Side-chain changes in a minibinder for S-adenosylmethionine decarboxylase proenzyme

The target was S-adenosylmethionine decarboxylase proenzyme from a Betaproteobacteria bacterium.

Target sequence: MTRHAALSAPENESARRAVLGSQVVLDLYECETRHLDDIEWVEKTLVNAARVAGATIVETVFHKFAPWGISGVVVIAESHLAIHIWPENRYAAIDLFTCGENVQIDAACAFLTRAFRSKRPVRRRFTRGDHAGAPSRARRALPSRRQGCSLQTTESAK

Starting binder sequence: GSEERRALLLFIIVASHFAMAEEENPSNFAEAEELLRLFARLTPEQRREFLADFIRLLEEQPLSPNEILEILLRELREIDRERRR

This is the structural model for those sequences.
């Protein structure tokens, strides 16, 4: 039922400030896929996650490190999906940023969890943007790290 | 152009890789942070030249994250030193 969907244009909440964007951090531990260091498979999988989310893909950029490891991004019309993989630790760190309500982030996360066969997925959600009463945020961007740490748990990625 | 934008995107995701393991390798995180600060201080011309050098570095040989970080940071520190003169 679409109660109030017709009022998605500026309700009072929106007048205070609609979210400028949202970020989901998806940490996939204990990934059992055989393709964790396969850059072509990883790129295809992230592209498919974007499609599952209903996003329009603009560009992809991926890099493979020696002796192993992958980093990459899928740029979508309203944001991006980024991934960093440490195959030696069976670990993938995924950041999903979006400004659009039409992007089904949870569907992308579920798809990625299944594709990587992670036995211990951890998902954290943050809102981005200035707004009164904003929830606490963890930054996954490349911040200046002069005050305490807040990026990742202490778990070793092995 | 679009080549510069793609090179910038590639630089950012590679630099992010260094920063993502702060707990396991705190010196890499600190150096990645410095790398990004120094990169942000480049003039448009310095940025274009640095990104071109970066792309050539990645294309010429496979490198580990640590090797990439060391090379790029050395280059940016040198540029920054010349700027302070």
């Amino acid at each position: 039922m679409t109660r109030h969907a017709a009022l998605s244009a500026p309700e009072n909440e929106s007048a205070r400030r609609a979210v400028l964007g949202s970020q989901v951090v998806l940490d996939l531990y204990e990934c059992e896929t055989r393709h964790l260091d396969d850059i072509e498979w990883v790129e295809k999988t992230l592209v498919n996650a974007a499609r599952v989310a209903g996003a329009t893909i603009v560009e992809t950029v991926f890099h493979k490190f020696a002796p192993w490891g992958i980093s990459g991004v899928v740029v979508i019309a309203e944001s991006h999906l980024a991934i960093h993989i440490w195959p030696e630790n069976r670990y993938a760190a995924i950041d999903l940023f979006t400004c659009g309500e039409n992007v089904q982030i949870d569907a992308a996360c579920a798809f990625l969890t299944r594709a990587f066969r992670s036995k211990r997925p951890v998902r954290r959600r943050f809102t981005r943007g200035d707004h009164a009463g904003a929830p606490s945020r963890a930054r996954r961007a490349l911040p200046s790290r002069r005050q305490g740490c807040s990026l990742q748990t202490t778990e070793s990625a092995k | 152009g679009s080549e510069e934008r793609r090179a910038l995107l590639l630089f950012i995701i590679v630099a992010s890789h260094f920063a993502m393991a702060e707990e396991e390798n705190p010196s890499n995180f600190a150096e990645a942070e410095e790398l990004l600060r120094l990169f942000a201080r480049l003039t448009p011309e310095q940025r274009r030249e640095f990104l071109a050098d970066f792309i050539r570095l990645l294309e010429e040989q496979p490198l580990s994250p640590n090797e990439i970080l060391e090379i790029l940071l050395r280059e940016l520190r040198e540029i920054d030193r010349e700027r302070r003169r």

All structures and outcomes described here were computed rather than measured.

The first candidate, Glu22Pro with Phe29Glu, was predicted to improve on the starting design. In a binder loop, Glu22 had made no lasting contact, whereas proline lay against target Trp86 and Tyr91. The binder shifted, and its Ala21 also reached Trp86. Glu29, in the second helix, only grazed target Ala138. A proline ring suits aromatic surfaces and may explain the gain, although neither change was tested alone. This candidate became the baseline.

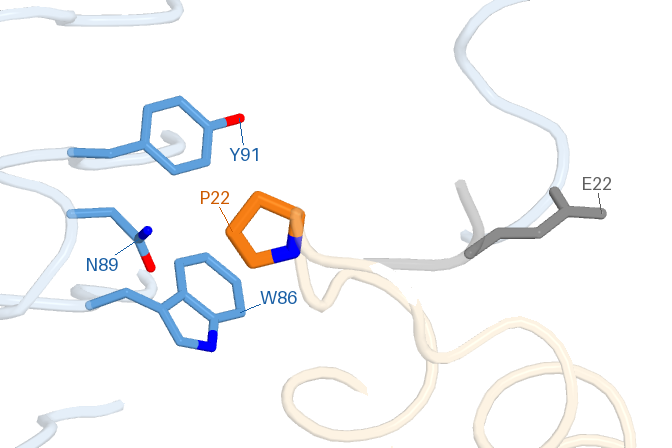
Glu22Pro near target Trp86, Asn89 and Tyr91, with the old binder overlaid on the new pose (old side chain gray, new orange, target blue). Each close-up shows one of several predicted models, with close polar atoms joined by dashes; the discussion ignores those that don't recur across predictions.

Glu29Pro with Pro65Leu brought a large loss in predicted affinity. Leu65, in the binder's fourth helix, still met target Phe65, but the pose moved and binder Val14 left target His63. Pro29 made no stable contact. Proline may have disturbed the second helix, or leucine may have been too bulky.

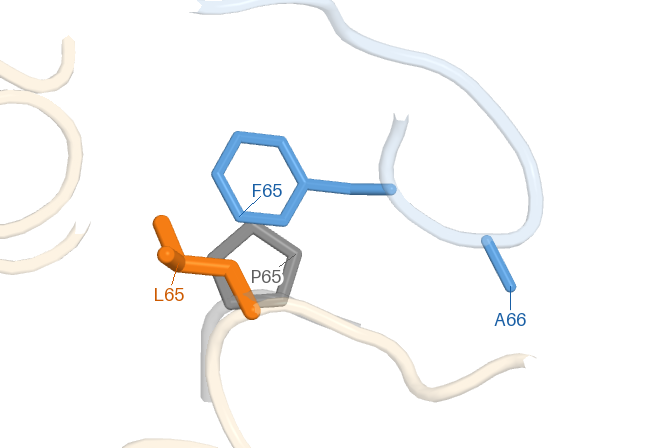
Pro65Leu beside target Phe65 and Ala66.

For Arg6Asp with Pro22Asp, computed affinity was far lower than the baseline's, and no reliable pose emerged. Arg6, in the binder's first helix, had formed a salt bridge with target Glu59, hydrogen-bonded to the Thr60 backbone and rested on Val61. Aspartate there would probably repel Glu59, while at position 22 it would be a poor substitute for proline against aromatic rings.

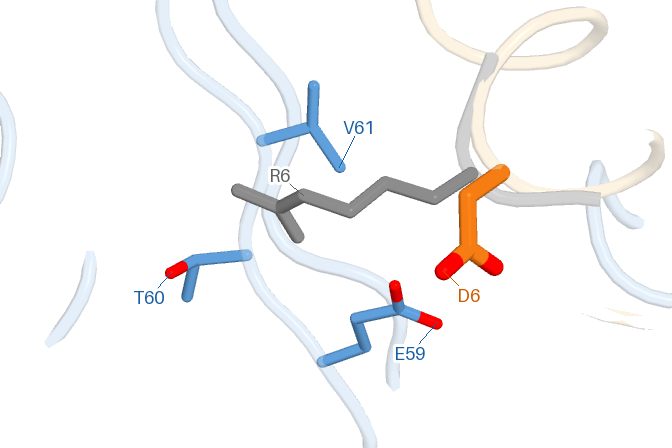
Arg6Asp overlaid on the earlier pose, near target Glu59, Thr60 and Val61.

Modelling of Leu10Tyr with Met20Ala, both in the first helix, indicated essentially unaltered binding. Tyrosine kept leucine's contacts with target Val61 and His63 and added a hydrogen bond to His63. Alanine retained target His84 but lost Trp86, which also lost its hydrogen bond to binder His17. New contacts elsewhere, including those with target Asn89, may have helped offset these losses. Neither change was kept.

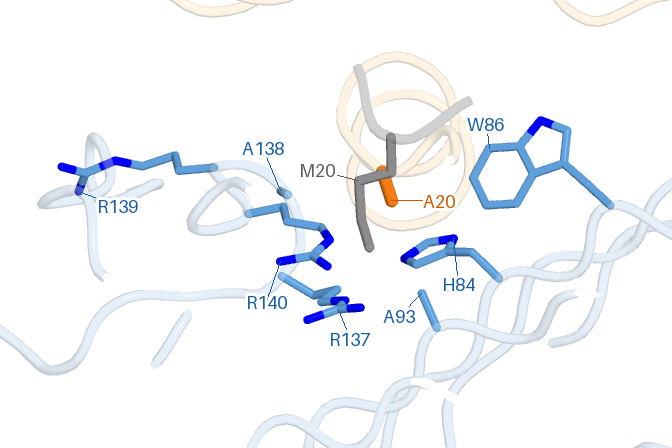
Met20Ala among target residues including His84, Trp86 and Ala93.

The candidate carrying Ile12Met and Ile13Leu was predicted to bind better, and became the baseline. In the first helix, Leu13 covered the same target strand residues as isoleucine: Val61, Ser71, Gly72 and Val73. Met12 gave up faint contacts with target Leu142, Pro143 and Leu151, and binder Val14 left target His63. The contacts do not explain the gain, though both new residues generally favor helices more than isoleucine does.

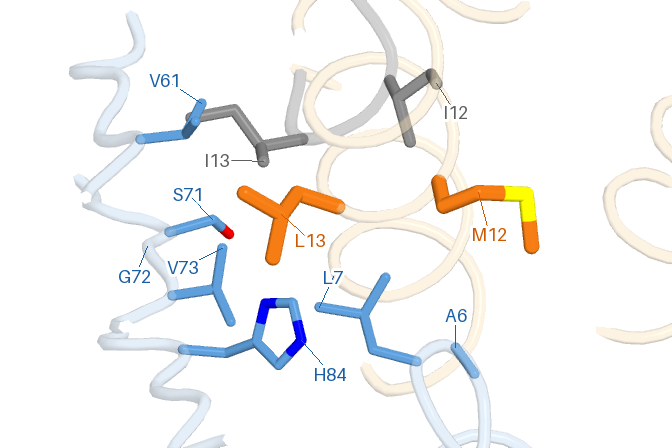
Ile13Leu and Ile12Met with target residues including Val61, Ser71, Gly72 and Val73.

With Met12Phe and Ala19Gly in place, the binder was expected to bind worse. Neither first-helix position held a steady contact before or after. The pose shifted, and the flexibility of glycine may have weakened the helix.

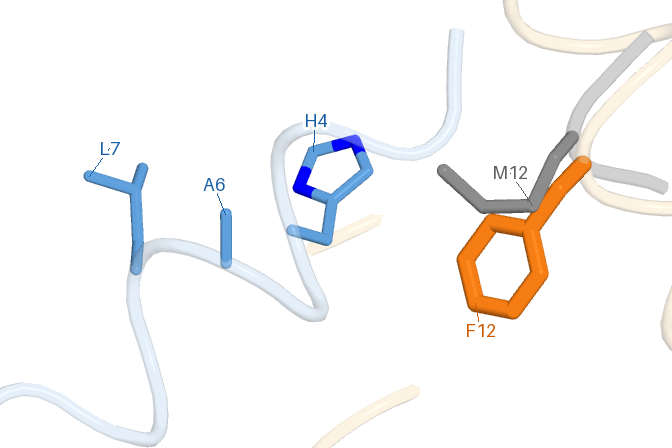
Met12Phe near target His4, Ala6 and Leu7.

Arg6Lys with Leu13Phe was predicted to be a severe impairment. Lysine touched target Glu59 and Val61 but lacked arginine's salt bridge. Phenylalanine kept target Val73 while trading Val61, Ser71 and Gly72 for Ala82 and His84, suggesting that the ring did not fit where leucine had sat.

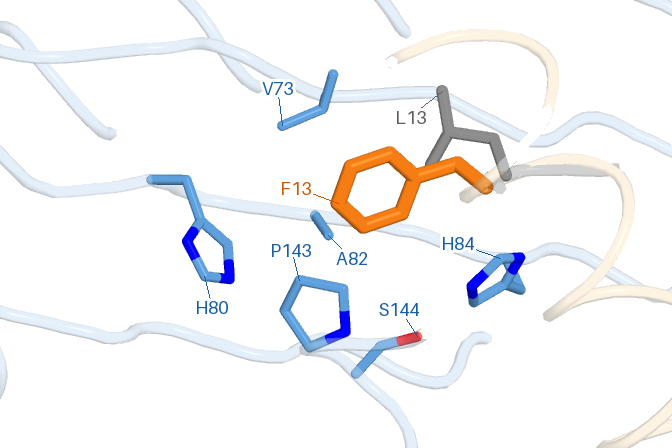
Leu13Phe near target Val73, Ala82 and His84, with the old binder overlaid on the new pose.

Ala19Gln with Ser64Val caused a large loss in computed affinity, and the binder could not be placed with confidence. Its Ala19 had lacked a stable contact, and its loop residue Ser64 had only brushed target Phe65 and Ala66. Such slight contacts leave the loss unexplained.

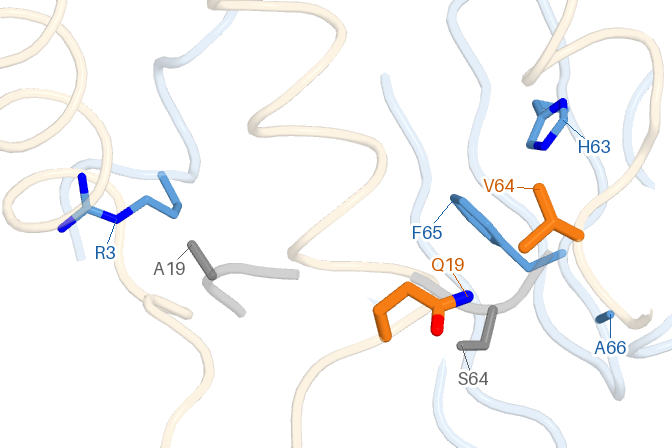
Ala19Gln and Ser64Val overlaid on the earlier pose, with target Arg3, His63, Phe65 and Ala66.

For Ser2Arg with Ser16Glu, both in the first helix, predicted affinity was higher. Ser16 had scarcely reached target His84, whereas the longer glutamate lay against it and formed a hydrogen bond. Binder Leu13 also gained His84 while leaving target Val61. Arg2 only skimmed target Glu59, so Glu16 seems the likelier contributor, though the two were not separated. Both entered the baseline.

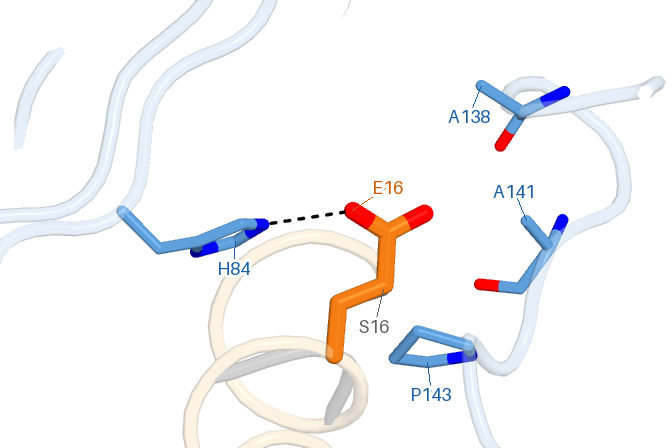
Ser16Glu near target His84, Ala138, Ala141 and Pro143, with the old binder overlaid on the new pose.

Modelled binding was little altered by Val14Ile with Leu73Phe, and the baseline stood. In the first helix, the larger isoleucine kept target Phe65 and added His63, while binder position 73, in the fourth helix, stayed out of contact. The added packing brought no evident net benefit.

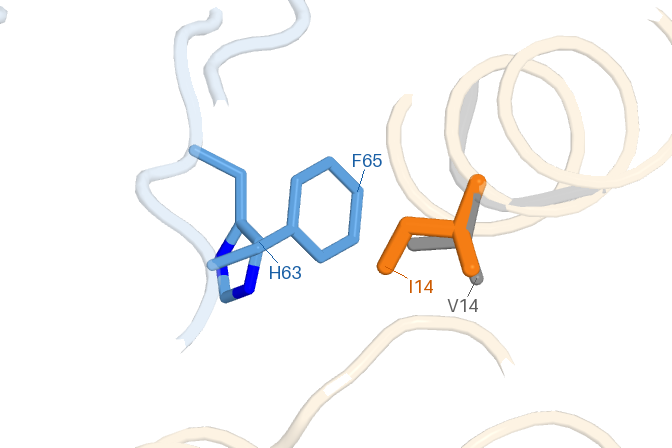
Val14Ile beside target His63 and Phe65.

The candidate with Glu23Asn and Pro65Ala was predicted to bind about as well as the baseline and was not adopted. Binder loop position 23 had no lasting contact in either form. Alanine rested on target Phe65 as proline had, suggesting that a small nonpolar side chain sufficed.

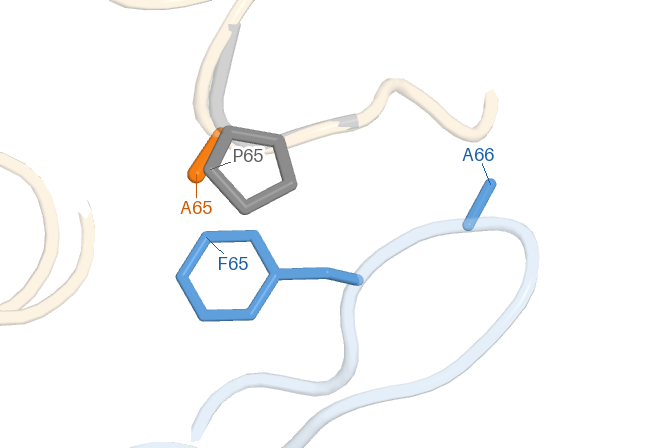
Pro65Ala beside target Phe65 and Ala66.

With Met12Ile accompanying Pro65Ala, expected binding was again about the same, and neither change was retained. Binder position 12 lost only a glancing contact with target Ala141, and alanine again met target Phe65. Restoring isoleucine at little apparent cost hinted that Leu13 had mattered more than Met12 in their shared gain.

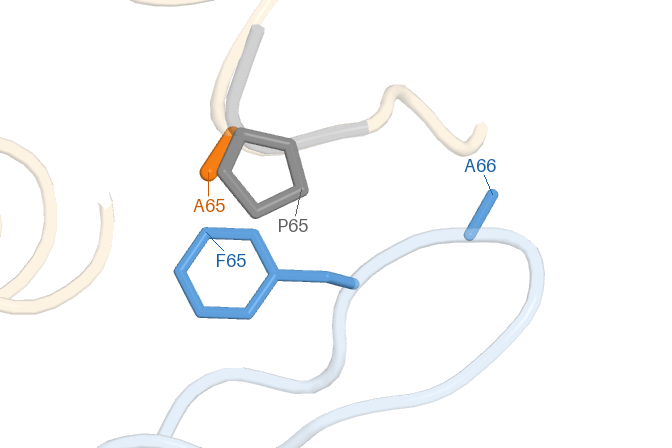
Pro65Ala in this candidate, with target Phe65 and Ala66.

Ala19Val with Leu63Phe was a severe impairment in the prediction. Valine lost a marginal contact with target Gln147, while the binder's loop residue 63 kept its backbone hydrogen bond to target Ala66. The pose moved, but these contacts offer little explanation. Valine's weaker preference for helices or phenylalanine's bulk might have been responsible.

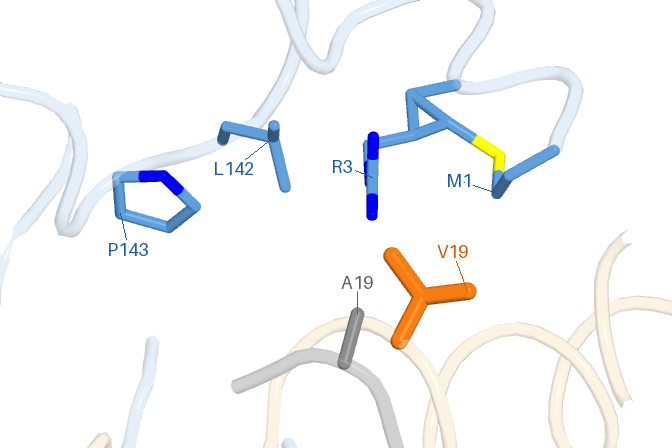
Ala19Val near target Met1, Arg3, Leu142 and Pro143.

Glu33His with Leu58Trp produced a large loss in modelled affinity. His33, in the second helix, lost a light touch on target Ser144. Trp58, in the third, met target His63 as leucine had, but the binder shifted: its Leu63 lost the hydrogen bond to target Ala66, and its Ile68 left target Phe65. The large indole may have pried this region away, despite new hydrogen bonds to target Glu88 and Asn89.

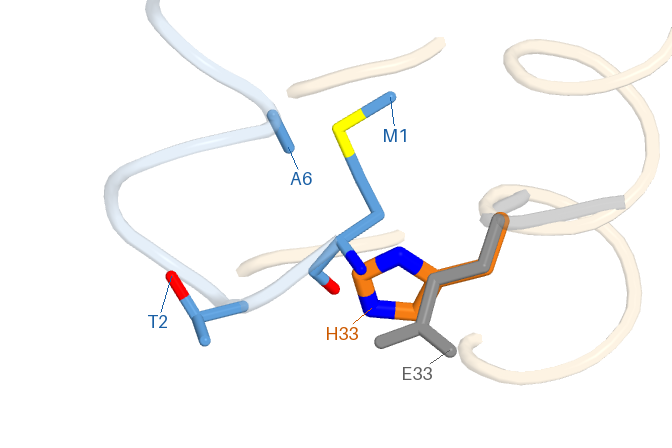
Glu33His near target Met1, Thr2 and Ala6, with the old binder overlaid on the new pose.

For Arg6Asp with Pro22Leu, predicted affinity was far lower. Aspartate kept target Val61 but lost the hydrogen bond to Thr60 and brought a negative charge close to Glu59. Leucine retained none of proline's contacts with target Trp86, Asn89 and Tyr91, suggesting that this site depended on ring shape or loop rigidity as well as hydrophobicity.

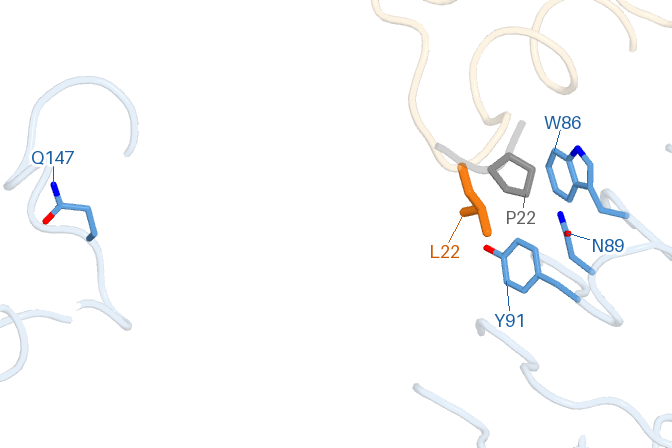
Pro22Leu near target Trp86, Asn89, Tyr91 and Gln147.

Modelling of Arg6Ile with Pro65Gln indicated impaired binding. Isoleucine touched target Glu59 but lost Val61 and the hydrogen bond to Thr60, which a hydrocarbon side chain cannot supply. Glutamine stayed against target Phe65, perhaps a poorer match for being polar. Binder Leu13 also slid from target Ser71 and His84 toward Val61.

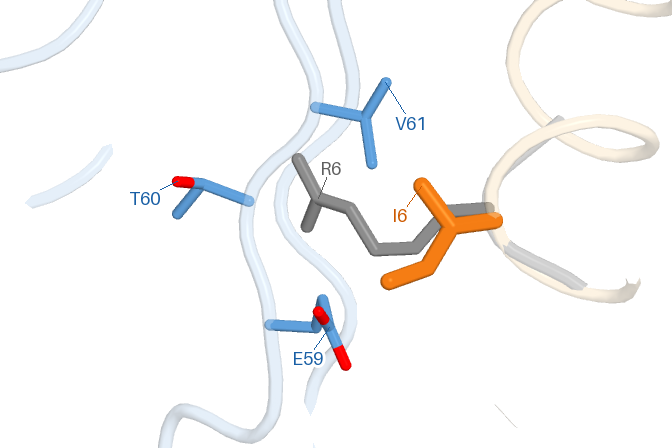
Arg6Ile beside target Glu59, Thr60 and Val61.

Leu13Tyr with Glu24Phe was predicted to impair binding greatly. Binder loop position 24 had no stable contact either way. Tyrosine kept target Val73 and His84 but left Ser71 and Gly72 for Ala82, much as phenylalanine had, again suggesting that an aromatic ring was too large here.

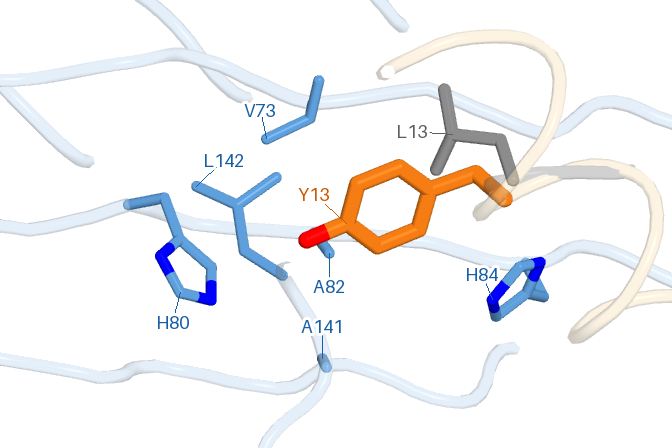
Leu13Tyr near target Val73, Ala82 and His84, with the old binder overlaid on the new pose.

The best design overall carried Ser2Arg, Ile12Met, Ile13Leu, Ser16Glu, Glu22Pro and Phe29Glu. It was predicted to bind far better than the starting design, with a confidently modelled interface.

Final binder sequence: GREERRALLLFMLVAEHFAMAPEENPSNEAEAEELLRLFARLTPEQRREFLADFIRLLEEQPLSPNEILEILLRELREIDRERRR

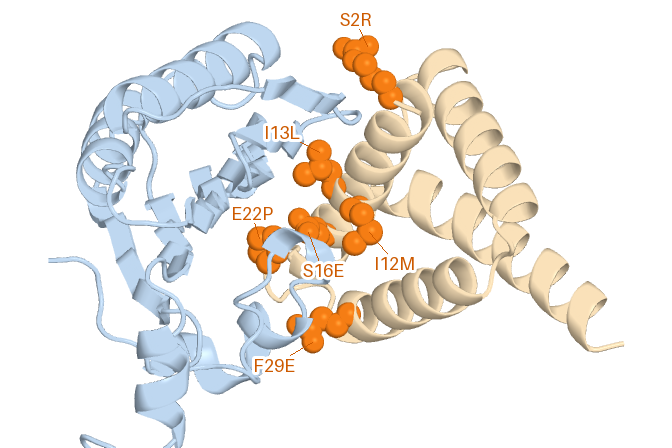
The final complex, with the target pale blue, the binder pale orange and side chains that differ from the start as orange spheres.

Taken together, the predictions favored a binder whose first helix lay across the target's strands. They favored arginine at binder position 6, near target Glu59 and bonded to the Thr60 backbone, and leucine at 13, over target Ser71, Gly72 and Val73. Glutamate at 16 offered a hydrogen bond to target His84, and proline at 22 suited target Trp86 and Tyr91.

Retained binder residues carried much of the remaining interface. Leu9 and Leu10 covered target Val61, Met20 lay on target His84 and Trp86, and His17, never varied, hydrogen-bonded to target Ser71 and Trp86. Nonpolar Val14, Pro65 and Ile68 surrounded target Phe65, with alanine tolerated in place of the proline. Binder Leu58 met target His63, and the backbone of binder Leu63 bonded to target Ala66.

The predictions disfavored candidates that replaced binder Arg6 or Pro22, put aromatic rings at 13, 58 or 63, or enlarged residue 65. Every candidate that replaced Ala19 also fared worse, despite its sparse contacts. Because all changes came in pairs, these preferences remain inferences about individual positions.